# Nanobody design against the CRISPR-associated protein Csx3

The target is Csx3, a CRISPR-associated protein from an unclassified Acaryochloris. The site considered here combines two short helical stretches with neighboring loops that carry glycines, histidines and hydrophobic side chains.

Target sequence: MTTFRLDLQESLLTVHYDPNLPAENDQIVKDVTQQLAQISKQGLLIGGELLKITGKQTIPLSYVIAHHVGHLYGAIAVFDPKLQRYVVAITHSPNYLLGDCLP

Starting nanobody (VHH) sequence: QVQLQESGGGLVQAGGSLRLSCAASGSFLRINAMGWYRQAPGKQRELVAAIYYNGSTSYANSVKGRFTISRDNAANTVYLQMNSLKPEDTAVYYCNVRVLDESGNGSAYWGQGTQVTVSS

This is the structural model for those sequences.
């Protein structure tokens, strides 16, 4: 069990935070890198037009995830709790523009 | 490491057709996306078409109905059938392949480019 746990179901990547397992970003980055490698080797990052990402993240953690998945989908949209929408942060597709708000 | 071999470009009259192909070889776990971008002189590179591992496709509005992208997963090859070509389609076309590499990261690779010239 780690402070941050990744769960991928279909085209939704959820980041789960456990406040009872405190860690600093140096360990968090290592742990999440290993989880992403396992998810990839299990064949779960299958690609498609859009990956949605949600859940509490630290700033270094979000860069690790972006580096890992940024080329695997047509676009990457990250949930903004204030907007209650997924905001397109990375795009390789004409169907999604940077800053688009998705439900 | 991924190597890309592009073919199919050339000079064609307006209204004509060309078929581009791009074959990928090398070290990767899976090819998540294949496609083409194009760049005309003095312009920024733009996505023309992409096809994803799940079979979905994306097209620029300027080419919808005229261009068709397809892939042969056994040969790791992507094809772009370009019909009803216009002088505005004149550009260098670059194959782009996005892979899940053996380290589990997403990586992108670019071809050397093939010239397509459409004369009026």

All structures and binding outcomes are computed from models of the complex, not measured. Numbering is sequential along each chain and follows no antibody scheme. Each round makes replacements in the template, the best design so far, and is judged against it.

## 1. R98E

R98E, in the binder's CDR3, is expected to hurt binding. It reverses a positive charge, but neither the starting design nor the variant has a reliable placement on Csx3, so no contact explains the loss.

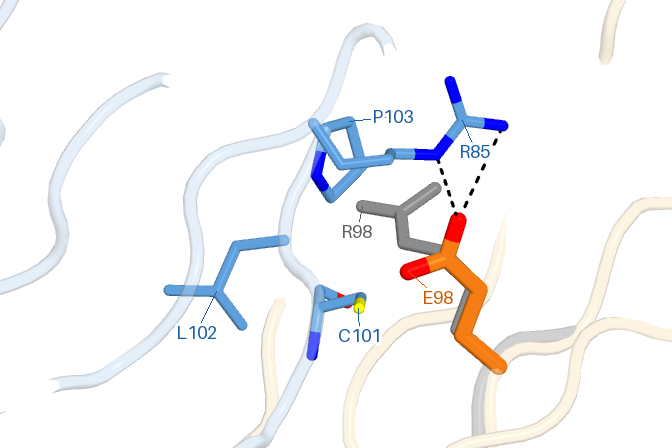
R98E near target Arg85, Cys101, Leu102 and Pro103, with the old binder overlaid on the new pose (old side chain gray, new orange, target residues blue). Throughout, dashed lines are the polar contacts of just the one model drawn; some don't hold up in repeat predictions, and the text doesn't count them.

## 2. G106N

With G106N in CDR3, predicted binding is weaker. The docking remains uncertain, although the loop may need glycine's small size or backbone freedom.

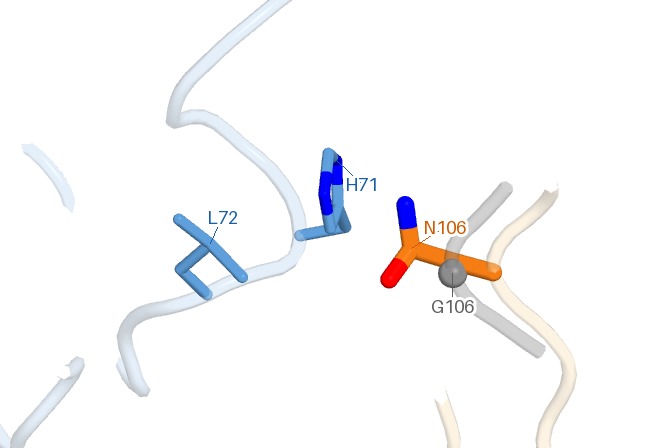
G106N near target His71 and Leu72, with the old binder overlaid on the new pose.

## 3. G106D

G106D is expected to hurt as well. There is still no dependable interface to inspect, but losses with both neutral asparagine and acidic aspartate suggest that charge is not the main problem.

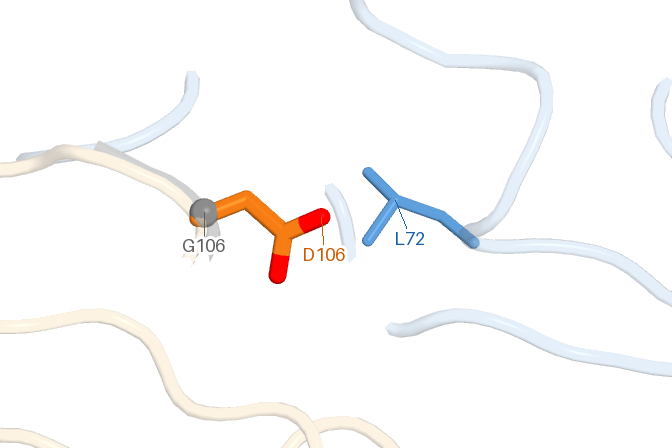
G106D near target Leu72, with the old binder overlaid on the new pose.

## 4. S107L

S107L in CDR3 leaves predicted binding about the same. Exchanging a small hydroxyl side chain for a larger hydrophobic one does not settle the docking, and the starting design remains the template.

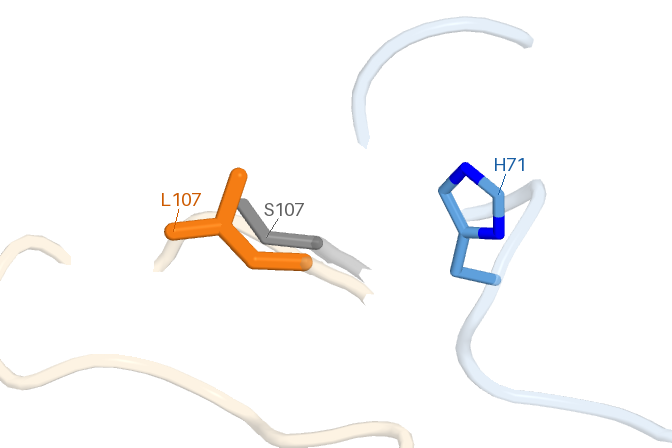
S107L beside target His71.

## 5. L100Q

L100Q in CDR3 is expected to help, and the variant becomes the template. The binder now takes up a well-defined position. Its Gln100 hydrogen-bonds to target Ser40 and to the backbone of target Leu44 and Leu45, while resting against Leu72. Leucine's side chain cannot form such bonds, so the amide plausibly anchors CDR3 where the target's helix gives way to a loop.

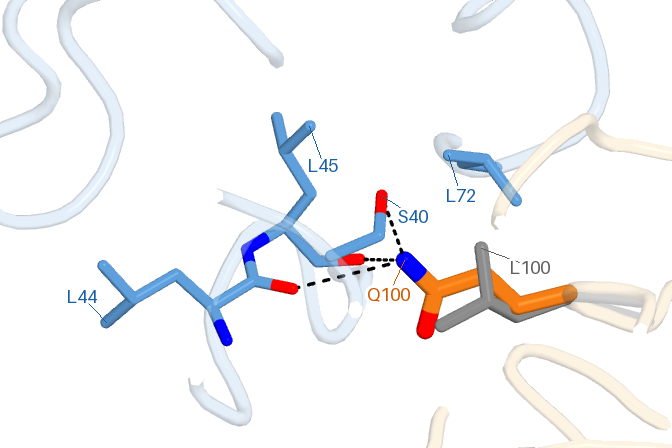
L100Q among target Ser40, Leu44, Leu45 and Leu72.

## 6. S58Y

Predicted binding is much weaker with S58Y in CDR2. The template's Ser58 hydrogen-bonds to target Glu49, whereas the variant has no reliable placement. In this template's geometry, the bulky ring may not fit where the short serine reaches its partner.

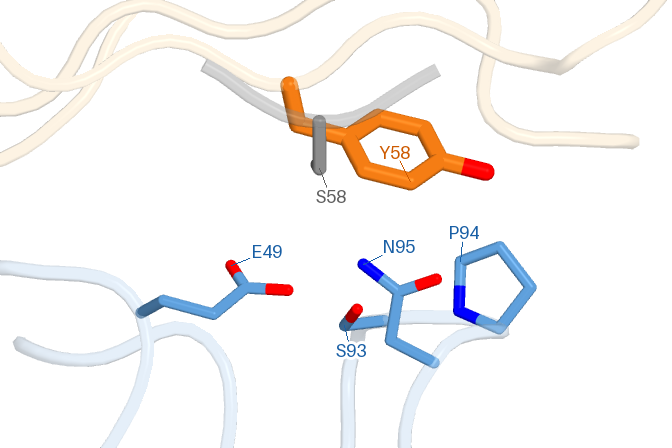
S58Y near target Glu49, Ser93, Pro94 and Asn95.

## 7. Y52D

The CDR2 replacement Y52D is expected to hurt severely. Binder Tyr52 lies against target Gly48, Glu49 and Gly74 and hydrogen-bonds to Glu49; with aspartate, the docking becomes uncertain. Glycines leave backbone exposed for a flat ring to cover. Aspartate probably forfeits that cover and may also repel Glu49.

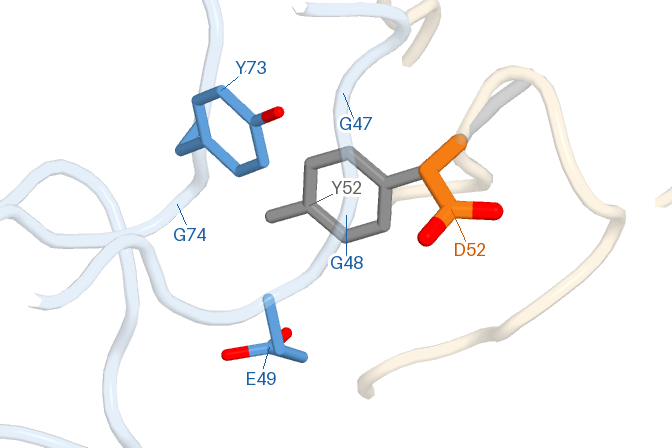
Y52D overlaid on the earlier design's pose, near target Gly47, Gly48, Glu49, Tyr73 and Gly74.

## 8. G104V

G104V in CDR3 makes predicted binding much weaker. The backbone of binder Gly104 hydrogen-bonds to target Ser40 and His68, and the variant loses its defined position. A branched side chain likely obstructs this close approach or distorts the loop.

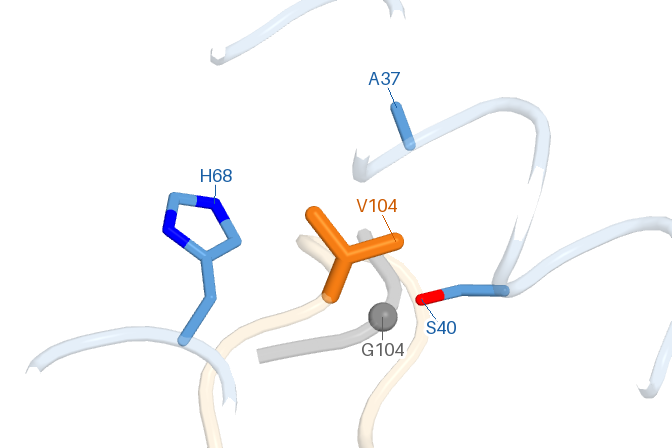
G104V near target Ala37, Ser40 and His68.

## 9. N32K and Y53Q

Together, N32K in CDR1 and Y53Q in CDR2 are expected to hurt greatly. Binder Asn32 hydrogen-bonds to the backbone of target Leu45 and Ile46 and contacts Ile46 and Leu72, while binder Tyr53 leans on Ile46. The variant cannot be placed reliably. Lysine may be too long to reproduce the amide's bonds, but this round does not separate the two replacements.

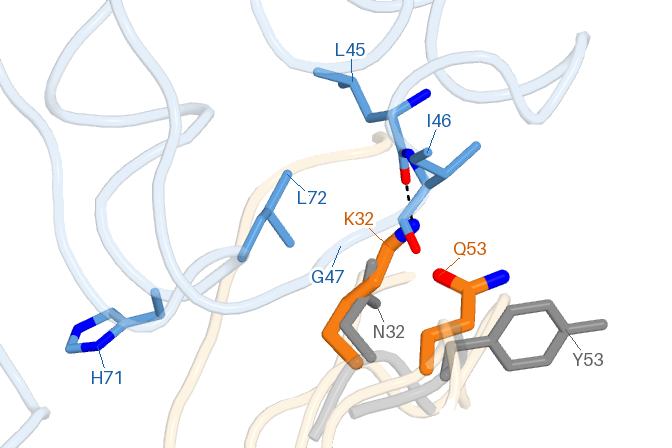
N32K and Y53Q near target Leu45, Ile46, Gly47, His71 and Leu72.

## 10. Y52W

With Y52W, predicted binding is weaker. Tryptophan keeps the contacts with target Gly48 and Gly74 and adds Tyr73, and binder Leu29 now meets target Ser40. However, both the packing and the hydrogen bond with target Glu49 disappear. The loss is milder than with aspartate, suggesting that an aromatic face does part of the job and that tyrosine fits better beside Glu49.

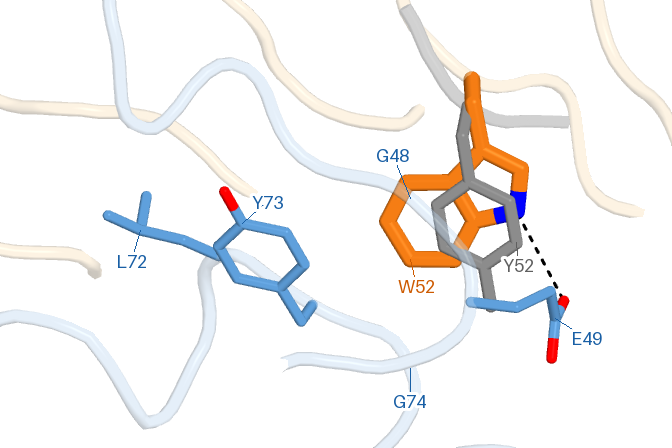
Y52W near target Gly48, Glu49, Leu72, Tyr73 and Gly74.

## 11. G106Y

G106Y is expected to hurt badly. Binder Gly106 shares a backbone-to-backbone hydrogen bond with target His68, and tyrosine leaves the docking unresolved. Taken with rounds 2 and 3, this suggests that the loop has little tolerance for a side chain here.

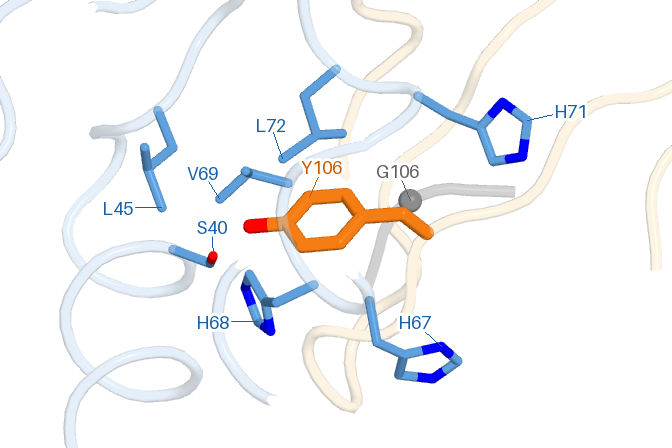
G106Y overlaid on the earlier design's pose, near target residues including His67, His68, His71 and Leu72.

## 12. S103V and S107V

Predicted binding is stronger with the CDR3 pair S103V and S107V, and both enter the template. Before and after, binder position 103 only grazes target Ala37 and His68, and position 107 only grazes His71. Elsewhere, binder Leu29 gains a contact with target Ser40. The branched valines may steady the loop, but the contacts explain little, and neither replacement can be credited alone.

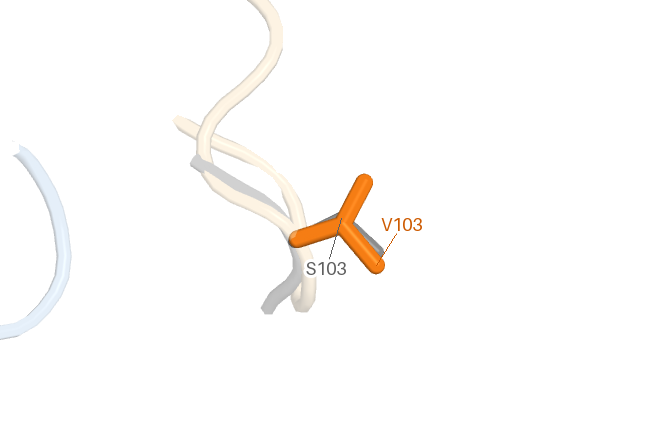
S103V, with no target residue near enough to be drawn.

## 13. S58Y

On the updated template, S58Y again gives much weaker predicted binding. Binder Ser58 still hydrogen-bonds to target Glu49, and tyrosine again unsettles the docking. The CDR3 valines apparently leave this constraint on CDR2 intact.

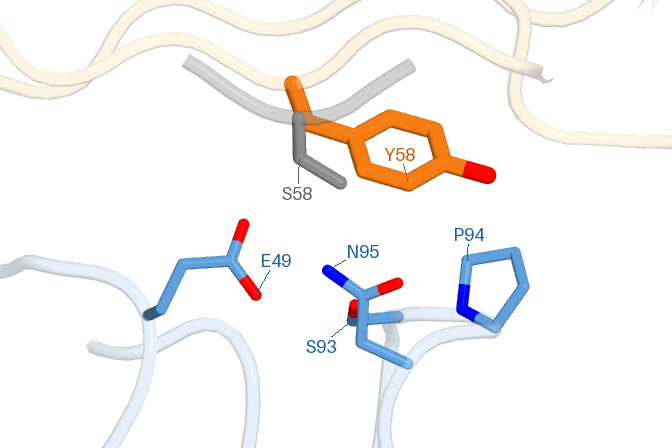
S58Y alongside target Glu49, Ser93, Pro94 and Asn95.

## 14. N105R

N105R in CDR3 is expected to make little difference and is not kept. Binder Asn105 both touches and hydrogen-bonds to target His68; arginine gives up the bond but lies along His67 and His68. Meanwhile, target Ser40 gains a hydrogen bond with the backbone of binder Gly104 and loses its contact with binder Leu29. These changes may roughly cancel.

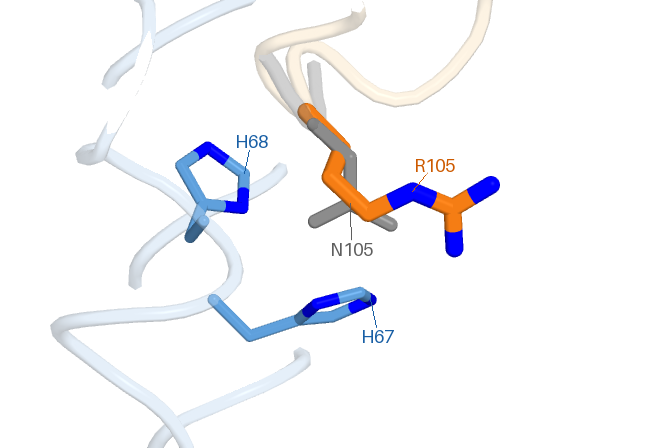
N105R beside target His67 and His68.

## 15. Y53G

Y53G in CDR2 makes predicted binding much stronger and is carried forward. Binder Tyr53 rests on target Ile46, whereas glycine only brushes Ile46 and Gly47. Its neighbor, binder Asn54, now packs against both and forms a backbone-to-backbone hydrogen bond with Gly47. Removing the ring seems to let CDR2 settle closer to the target loop.

The gain comes despite three losses. Binder Arg30 leaves target Ile46, binder Gln100 loses its bond to the backbone of target Leu45, and binder Ser58 no longer bonds to target Glu49.

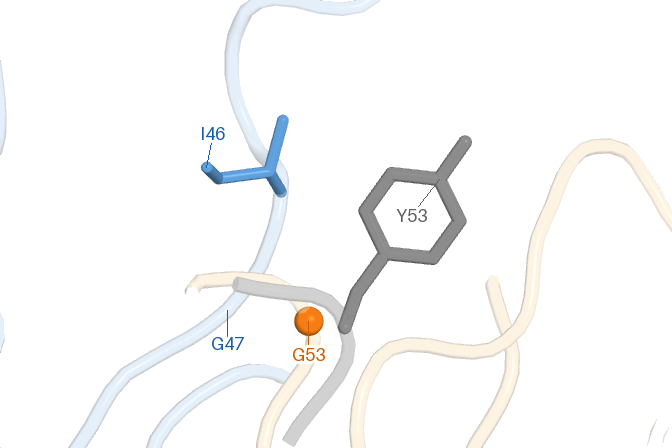
Y53G beside target Ile46 and Gly47.

## 16. V107Q

V107Q in CDR3 is expected to hurt substantially, so valine stays. Either side chain makes only glancing contact with target His71, and binder Gln100 even gains packing against target Ser40. The contacts do not account for this loss.

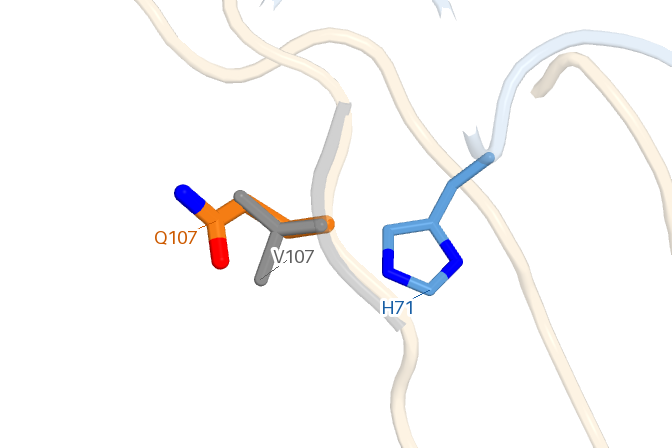
V107Q beside target His71.

## 17. S58Y

On the template that carries Gly53, S58Y is expected to help and is kept. Binder Ser58 now only skims target Glu49, Ser93 and Asn95, whereas Tyr58 packs against Pro94 and Asn95. Aromatic rings often pair well with proline.

This template differs from that of round 13 only by Y53G, which therefore accounts for the reversal. A likely reason is that serine no longer has a hydrogen bond to lose, and the adjusted CDR2 gives the ring room.

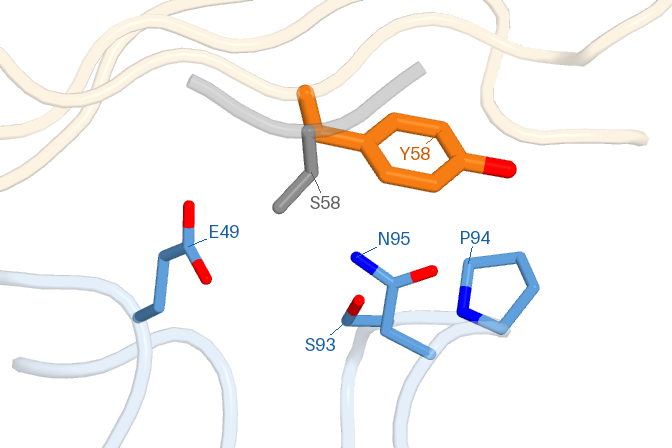
S58Y with target Glu49, Ser93, Pro94 and Asn95.

## Final design

The best design comes from round 17 and carries Y53G, S58Y, L100Q, S103V and S107V. Its predicted binding is much stronger than that of the start, and its interface is modeled with confidence.

Final sequence: QVQLQESGGGLVQAGGSLRLSCAASGSFLRINAMGWYRQAPGKQRELVAAIYGNGSTYYANSVKGRFTISRDNAANTVYLQMNSLKPEDTAVYYCNVRVQDEVGNGVAYWGQGTQVTVSS

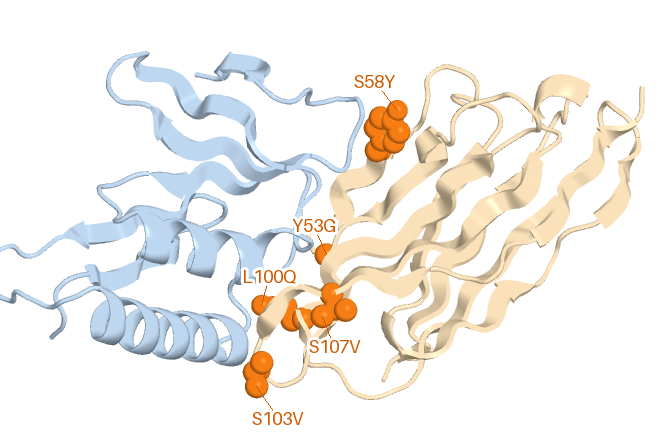
The whole final complex, with the target pale blue, the binder pale orange and side chains that differ from the start as orange spheres.

## What the predictions favor against Csx3

At the target's helices, the predictions favor a CDR3 that hydrogen-bonds at close range. Binder Gln100 supplies an amide for target Ser40 and packs against Leu72. Binder Gly104 and Gly106 bond to target His68 through their backbones, while position 105 accepts asparagine or arginine. Binder Arg98 bonds to the backbone of target His71 and Tyr73. Valines at 103 and 107 are favored as a pair, despite little direct contact.

Along the target's loops, the models favor amides and well-placed rings. Binder Asn32, never replaced alone, bonds to the backbone of target Leu45 and Ile46, and binder Tyr52 covers target Gly48, Glu49 and Gly74. Glycine at 53 appears to let binder Asn54 reach target Gly47, and only with that glycine is tyrosine at 58 favored, against target Pro94.

The predictions argue against adding side chains at binder positions 104 and 106, placing acids at 52 or 98, enlarging Tyr52 to tryptophan, or putting glutamine at 107. They also disfavor tyrosine at 58 while Tyr53 remains, so a rejected replacement can merit another test once a nearby residue changes.